# Fitting a nanobody to a thioesterase surface

How can a binder cover greasy side chains when charged ones lie right beside them? Shielding hydrocarbon from water is generally favorable, but burying a charge without a partner is costly. This site, on a thioesterase from Verrucomicrobiota, mixes both kinds of residue across its helices and loops. The binder is a 114-residue nanobody.

Target sequence: MSLLKNIHAKFTTILQVRPDDIDMNKHVHSSRYLDYVLAARFDQMERCYKMPMQSFLDIGLSWYIKTSHIEFIRPLKINDHFSVTTNIESFYNKGVKIEFEINRKENNKICSKGFMDCSLIDINSGRSITIPDDIKKLYEI

Starting nanobody: QVQLQESGGGLVQAGGSLRLSCAASGSLSSGYLAGWYRQAPGKQREFVAISLGERSRAAGSVKGRFTISRDNAKNTVYLQMNSLEPEDTAVYYCNVVRGGQEYWGQGTQVTVSA

Predicted structure:
């Protein structure tokens, strides 16, 4: 029954803080967190879905972030390894909401969470399109 | 589990046409990305054409000459190759992505003689 089935799996990428990510407070600069989420999502697209961004570009489509929401709960610090876990929360007419959570690997504590709203863009027209059912079904894993 | 088998390759004179077929074992149903790639001797595999749902695209080098299509009732993906040139000589591979899995065929040889 569809009400009892989770059709959008969670996927995880492990990353490490680099020295150039650190601000004057010896914490990862807030601006870097979205970069971590994007890097993780690109890895997951290729590794988990087998649909890297190039596959979409090849059919004349591209994903674009419309909005994002990020909560900073605990700072990441130099040499931290952390996980970035994402999942599709929902598809809507011209977009997809992707949730994320960043946890420090050492102690499994949450450091950041939030979501991104992404649109599918036709490269030739520059306009967003309704996400085809064929694409939605590719993400049901 | 999906297995892909290409057919329709062979020797053809420049200016001629071929239609490659890629038959899938097992149900593809809906929600799959299909593509054709080729590899000439000593070169890297290169993109030829791709299809998802009703959308398709061909690489610039073959645009207007090659058309990808599919028949979901037969679980088959096609590549119609027109106005063939010697530079099109390569092994052609079928590719399908579905359900987080990527499948490749064994390839079919296309040889275009001058």
């Amino acid at each position: 029954m569809s009400l009892l089935k989770n059709i959008h799996a969670k996927f995880t990428t492990i990353l490490q803080v680099r020295p150039d990510d650190i601000d004057m407070n010896k914490h990862v600069h807030s601006s870097r967190y979205l970069d971590y989420v994007l890097a993780a999502r690109f890895d997951q697209m290729e590794r988990c879905y087998k649909m890297p961004m190039q596959s979409f570009l090849d059919i004349g489509l591209s994903w674009y972030i419309k909005t994002s929401h990020i909560e900073f709960i605990r700072p990441l610090k130099i040499n931290d390894h952390f996980s970035v876990t994402t999942n599709i929360e929902s598809f809507y007419n011209k977009g997809v909401k992707i949730e994320f959570e960043i946890n420090r690997k050492e102690n499994n504590k949450i450091c950041s969470k939030g979501f991104m709203d992404c649109s599918l863009i036709d490269i030739n027209s520059g306009r967003s399109i309704t996400i085809p059912d064929d694409i939605k079904k590719l993400y049901e894993i | 589990q999906v297995q892909l088998q290409e057919s329709g390759g062979g020797l053809v004179q420049a200016g001629g046409s071929l239609r490659l077929s890629c038959a899938a074992s097992g149900s593809l149903s809906s929600g799959y990305l299909a593509g054709w790639y080729r590899q000439a001797p000593g070169k890297q595999r290169e993109f030829v054409a791709i299809s998802l749902g009703e959308r398709s695209r061909a690489a610039g080098s073959v645009k207007g000459r090659f058309t990808i299509s599919r028949d979901n009732a037969k679980n088959t993906v096609y590549l119609q190759m027109n106005s063939l040139e010697p530079e099109d000589t390569a092994v052609y591979y079928c590719n399908v992505v579905r359900g987080g899995q990527e499948y490749w065929g064994q390839g079919t040889q296309v040889t275009v003689s001058a």

All structures and outcomes here are computed, not measured. Numbering runs sequentially along each chain, not by an antibody scheme.

At the start, the binder's Phe47, Ile50 and Arg57 rest against target Asp58. Its Leu52, in the CDR2 loop, meets target Ile59, Asp134, Ile135 and Leu138, while its Val97 and Glu102, in CDR3, meet target Lys50. Each variant is compared with the reference, the best design up to that point.

## Glycine in place of Ser30, methionine in place of Arg55

Do these mutations in CDR1 and CDR2 impair predicted binding?

Prediction: No, they improve it.

Binder Ser30 gives up a hydrogen bond to target Lys137, and the glycine only grazes target Asp134. Binder Arg55 surrenders its salt bridge to target Asp122, while methionine keeps the contact with target Leu61 and adds Ile59. Binder Gly31 also loses its backbone hydrogen bond to target Asp134, and binder Leu52 lets go of Ile59.

A flexible, nonpolar chain may suit this greasy patch well enough to offset the losses, but neither mutation can be credited alone. Both enter the reference.

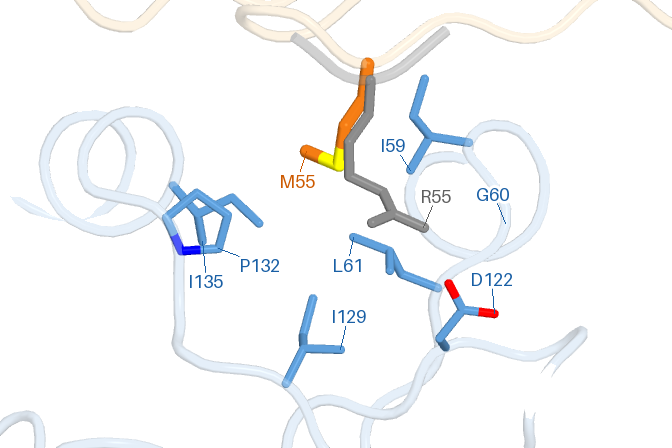
Methionine (orange) in place of binder Arg55 (gray), with target residues in blue, including Ile59, Leu61 and Asp122. In every panel, a dashed line is a polar contact in that particular model; some don't hold up in repeat predictions, and the text doesn't count them.

## Tryptophan in place of Tyr32

Suppose tryptophan takes this CDR1 position. Is that an upgrade for predicted binding?

Prediction: No, more of a wash.

Either ring merely brushes target Leu138, so the extra aromatic surface apparently finds nothing to cover. Tyrosine stays.

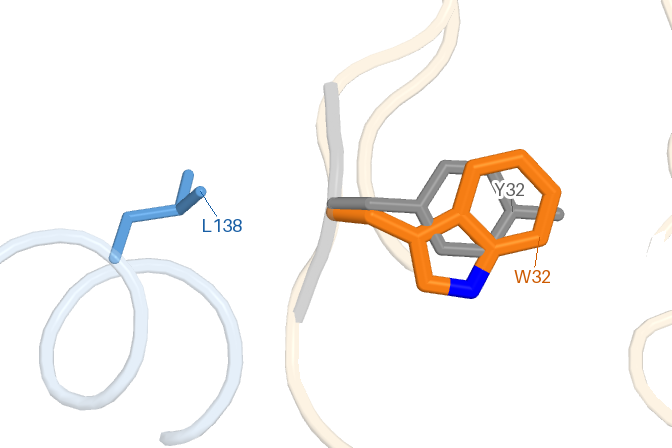
Tryptophan in place of binder Tyr32, beside target Leu138.

## Isoleucine in place of Val97

Is this CDR3 variant expected to bind better than the reference?

Prediction: No, it is a step backward.

Both side chains lie against target Lys50, and the added carbon gains no new partner. The contacts do not explain the decline. Valine stays.

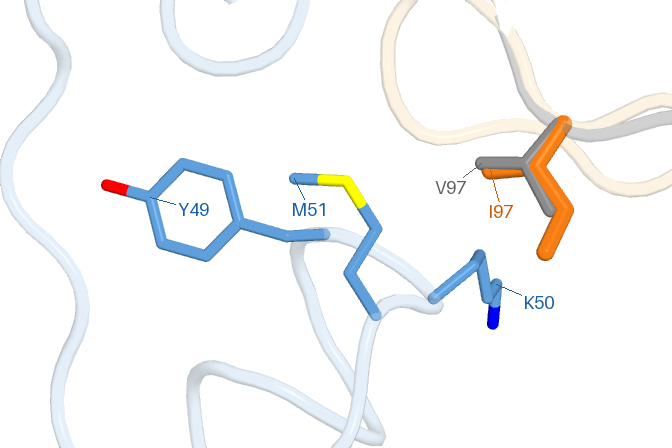
Isoleucine in place of binder Val97, near target Tyr49, Lys50 and Met51.

## Phenylalanine in place of Gly100

Does a ring at this CDR3 position impair modelled binding?

Prediction: No, binding improves.

Glycine only skims target Cys48, Tyr49, Lys50 and Ile141. Phenylalanine settles against target Ala9, Phe11, Tyr49, Tyr139 and Ile141. The gain probably comes from filling an aromatic, hydrophobic niche that glycine leaves open. Phe100 joins the reference.

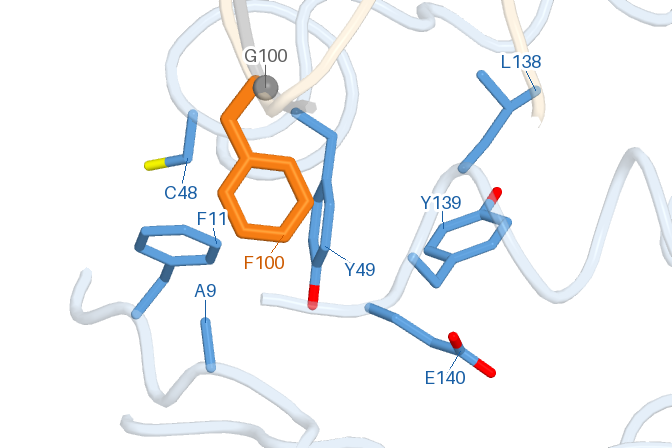
Phenylalanine in place of binder Gly100, among target Ala9, Phe11, Tyr49 and Tyr139.

## Proline in place of Ser56

Suppose proline enters CDR2 here. Is that a predicted upgrade?

Prediction: No, a large downgrade.

Serine has only slight contact with target Ile59, yet the variant cannot be placed on the target with confidence. Proline restricts the backbone and removes an amide hydrogen, which may distort the loop between the binder's contact residues Met55 and Arg57.

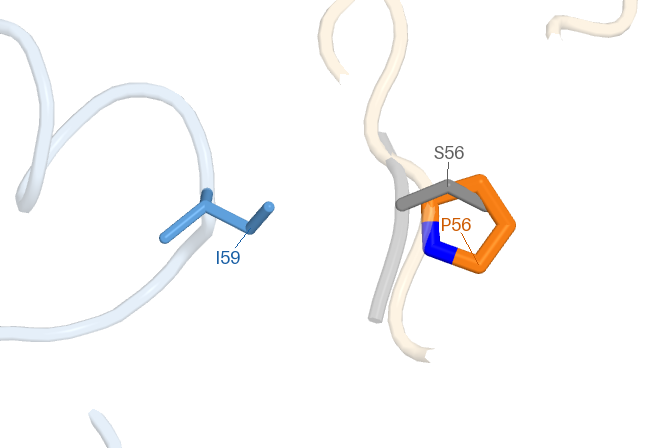
Proline in place of binder Ser56, overlaid on the reference near target Ile59.

## Glutamine in place of Leu33

Does this CDR1 variant improve on the reference's computed binding?

Prediction: No, it falls far behind.

Leucine lightly touches target Ser55 and Leu138, and with glutamine no reliable pose emerges. Perhaps the amide lacks a hydrogen-bonding partner, though such faint starting contacts explain little.

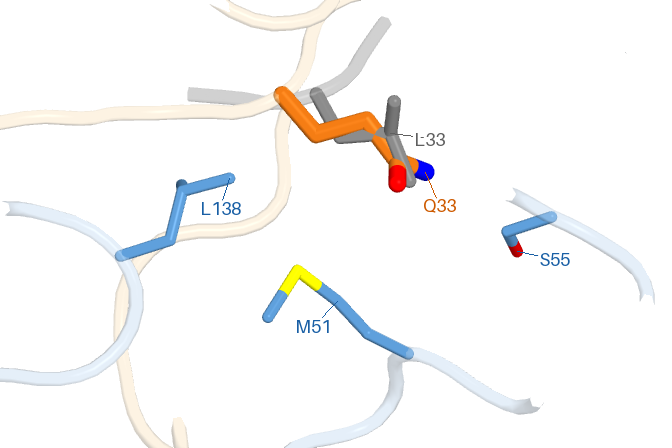
Glutamine in place of binder Leu33, with target Met51, Ser55 and Leu138.

## Phenylalanine in place of Met55

Does this CDR2 mutation impair predicted binding?

Prediction: Yes, severely.

Methionine nestles against target Ile59 and Leu61, whereas the phenylalanine variant has no dependable placement. Both residues are hydrophobic, so shape is the likelier issue: a rigid ring may not fit where a chain can bend.

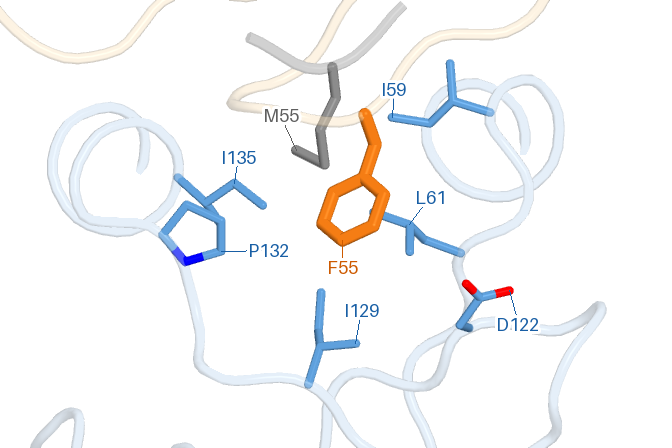
Phenylalanine in place of binder Met55, near target Ile59, Leu61 and Ile135.

## Glutamate in place of Ile50, isoleucine in place of Val97

Suppose CDR2 and CDR3 change together in this way. Is modelled binding upgraded?

Prediction: No, it is sharply downgraded.

In the reference, binder Ile50 meets target Ser55, Asp58 and Ile59, and binder Val97 meets target Lys50. The variant's pose is uncertain. Glutamate beside Asp58 would bring like charges together, a plausible penalty, although Ile97 is already unfavorable alone and may contribute.

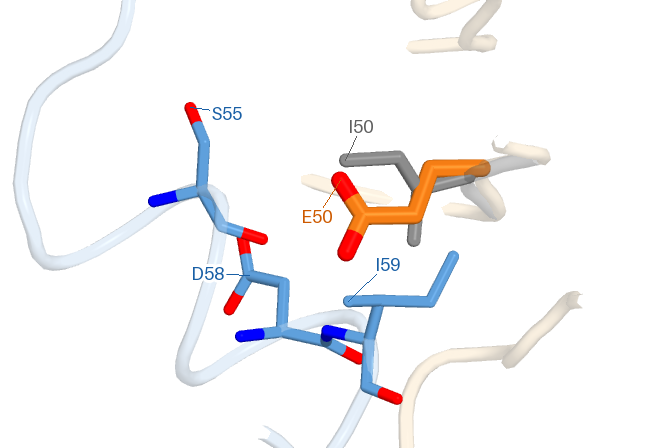
Glutamate in place of binder Ile50, overlaid on the reference near target Ser55, Asp58 and Ile59.

## Serine in place of Gly31

Is this CDR1 variant a predicted improvement for binding?

Prediction: No, it is a long step backward.

Glycine just skirts target Asp134, Lys137 and Leu138. Even serine's small side chain leaves the complex without a trustworthy pose. Space may be tight, or the loop may need a backbone shape that glycine adopts most easily.

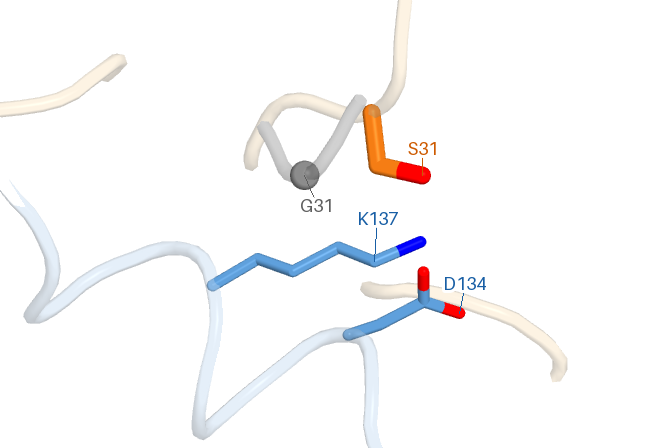
Serine in place of binder Gly31, overlaid on the reference near target Asp134 and Lys137.

## Lysine in place of Leu33

Does lysine at this CDR1 position impair computed binding?

Prediction: No, it improves binding.

Leucine's glancing contacts with target Ser55 and Leu138 give way to packing against target Met51. Elsewhere, binder Arg57 gains a hydrogen bond to the backbone of target Asp58, binder Val97 reaches Met51, and binder Phe100 adds target Glu140. Binder Ile50 loses target Ser55.

Lysine's long hydrocarbon stem may lie along Met51 while its charged tip stays in water, something the shorter glutamine might not manage. Lys33 is carried into the reference.

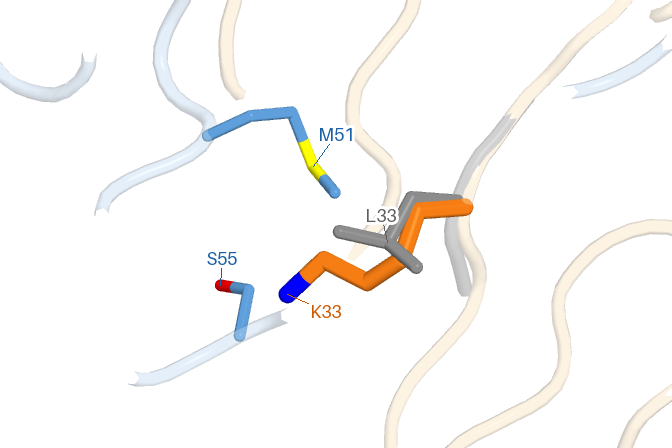
Lysine in place of binder Leu33, with target Met51 and Ser55.

## Phenylalanine in place of Ile50, glutamine in place of Val97

Suppose both are swapped in. Is that an upgrade for expected binding?

Prediction: No, a steep downgrade.

The binder adopts a different pose. Its position 50 leaves target Asp58 and Ile59 for Asp134 and Leu138. Its position 97 leaves target Lys50 and Met51 and only grazes Ile59, Ile129 and Pro132. Added bulk, added polarity or both may unsettle the original fit.

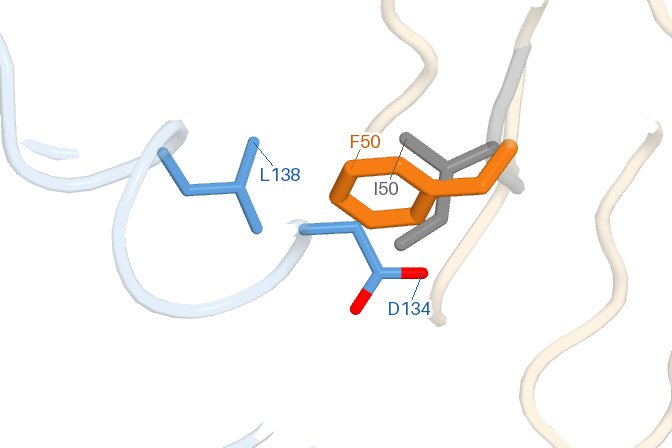
Phenylalanine in place of binder Ile50, with the binders superimposed near target Asp134 and Leu138.

## Arginine in place of Gly31, asparagine in place of Leu52

Does this CDR1 and CDR2 pair improve on the reference's predicted binding?

Prediction: No, it is far worse.

No convincing pose remains. Binder Leu52 normally covers target Asp134, Ile135 and Leu138, a largely greasy surface that polar asparagine seems ill suited to. Arginine also adds bulk where glycine passes that same helix, so the blame cannot be divided here.

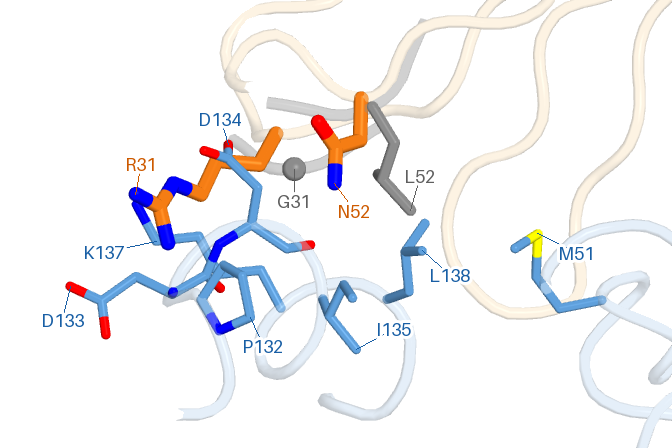
Arginine and asparagine in place of binder Gly31 and Leu52, overlaid on the reference near target Asp134, Ile135, Lys137 and Leu138.

## Arginine in place of Tyr32, methionine in place of Ile50

Do these mutations impair modelled binding?

Prediction: Yes, binding is impaired.

Binder Arg32 trades tyrosine's faint touch on target Leu138 for packing against Lys137 and a hydrogen bond to its backbone. Binder Met50 keeps target Ile59 but exchanges Asp58 for Ser55. New backbone hydrogen bonds link binder Glu54 to target Asp134 and binder Phe100 to target Lys50.

However, binder Met55 loses target Ile59, binder Val97 loses target Met51, and binder Arg57 loses its hydrogen bond to Asp58. These losses seem to outweigh the new bonds, though either mutation could be responsible.

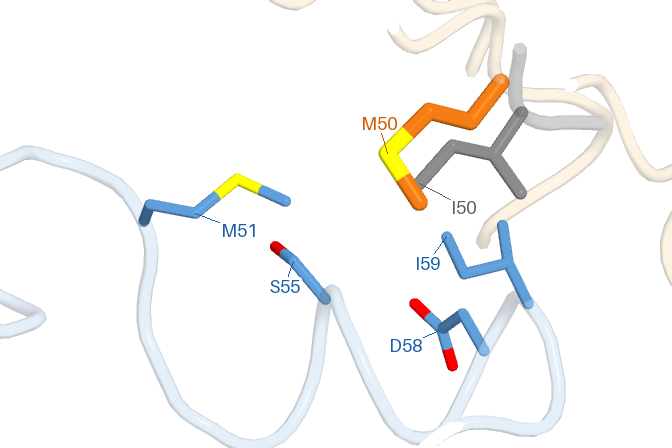
Methionine in place of binder Ile50, near target Ser55, Asp58 and Ile59.

## Phenylalanine in place of Lys33, tryptophan in place of Met55

Suppose both positions become aromatic. Is that a computed upgrade?

Prediction: No, a major downgrade.

The reference sets Lys33 against target Met51, and Met55 against target Ile59 and Leu61. With the rings, placement becomes unreliable. Tryptophan may share phenylalanine's apparent shape problem at position 55, but the effect of Phe33 cannot be separated out.

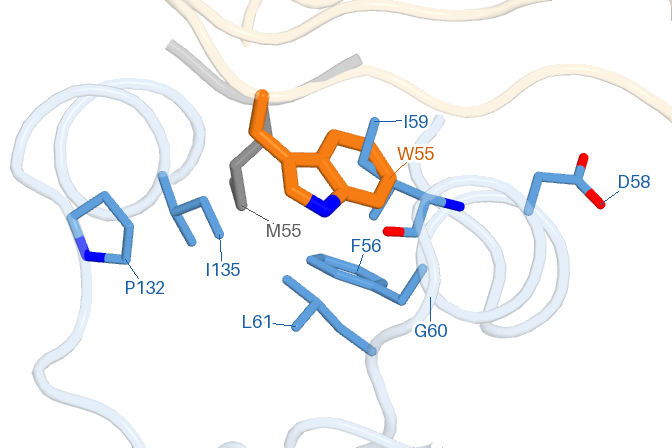
Tryptophan in place of binder Met55, overlaid on the reference near target Ile59, Leu61 and Pro132.

## Arginine in place of Gly31

Is this mutation, by itself, an improvement for predicted binding?

Prediction: No, it is a large setback.

Arginine might seem a natural partner for target Asp134, which glycine brushes, but no credible pose results. As with serine, crowding or backbone strain is plausible. Since Arg31 alone does this much harm, the earlier pair says little about Asn52.

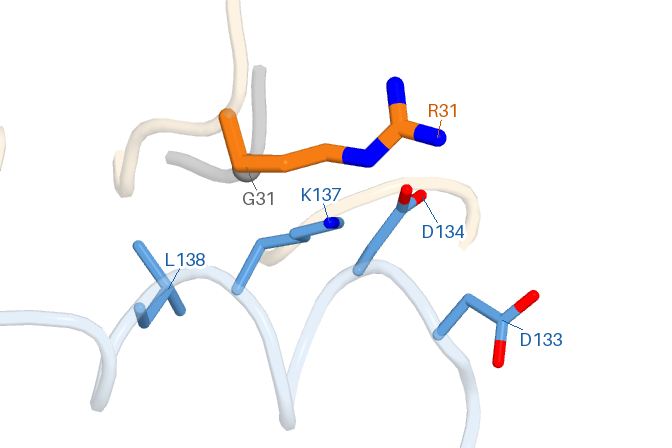
Arginine in place of binder Gly31, near target Asp133, Asp134, Lys137 and Leu138.

## Valine in place of Gly31

Does a small hydrophobic side chain here impair expected binding?

Prediction: Yes, greatly.

Valine keeps none of glycine's light contacts and finds no stable partner. Binder Tyr32 gains packing on target Lys137, and binder Glu54 a backbone hydrogen bond to target Asp134. Meanwhile, binder Ile50 and Arg57 lose their packing and hydrogen bond with target Asp58, and binder Val97 loses target Met51. Polar, charged and hydrophobic replacements all fare badly, suggesting that glycine's value is its lack of a side chain.

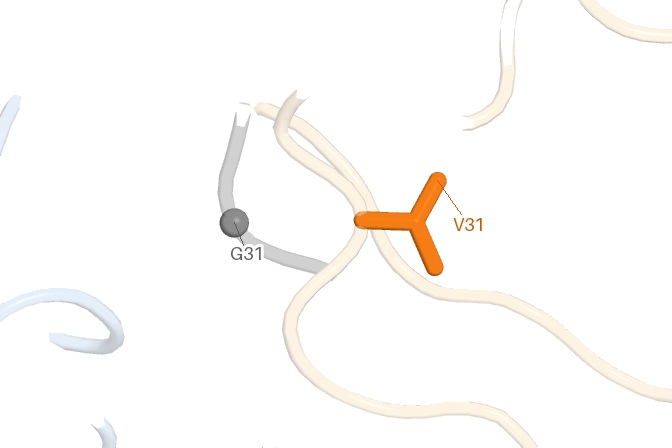
Valine in place of binder Gly31, with the binders superimposed and no target residue close enough to draw.

## What this target asks of a binder

The best design carries glycine in place of Ser30, lysine in place of Leu33, methionine in place of Arg55 and phenylalanine in place of Gly100. It is predicted to bind far better than the starting nanobody, with a confidently modelled interface.

Final nanobody: QVQLQESGGGLVQAGGSLRLSCAASGSLSGGYKAGWYRQAPGKQREFVAISLGEMSRAAGSVKGRFTISRDNAKNTVYLQMNSLEPEDTAVYYCNVVRGFQEYWGQGTQVTVSA

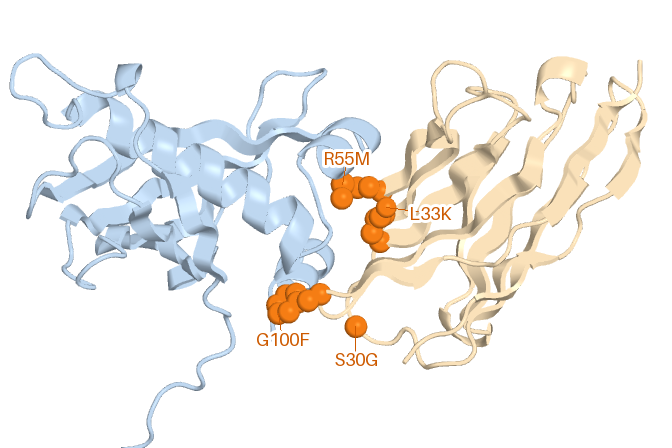
The whole final complex, with the target pale blue, the binder pale orange and the side chains that differ from the start as orange spheres.

The predictions favor well-fitted, mostly nonpolar packing. In CDR3, that means an aromatic ring at position 100 among target Phe11, Tyr49 and Tyr139, and a compact valine at 97 against target Lys50 and Met51. In CDR1, they favor lysine's long chain at 33, also against Met51, and glycine at 31.

In CDR2, the favored design sets flexible Met55 on target Ile59 and Leu61, branched Ile50 on Asp58 and Ile59, and Leu52 on Ile135 and Leu138, though the evidence for these choices comes largely from paired mutations. Binder Arg57 and Phe47 hold target Asp58, and binder Glu102 meets target Lys50.

The predictions disfavor side chains at binder position 31, rings at 55, proline at 56, glutamine at 33, isoleucine at 97 and probably negative charge at 50. Extra hydrogen bonds are not expected to help when they come at the cost of the established packing.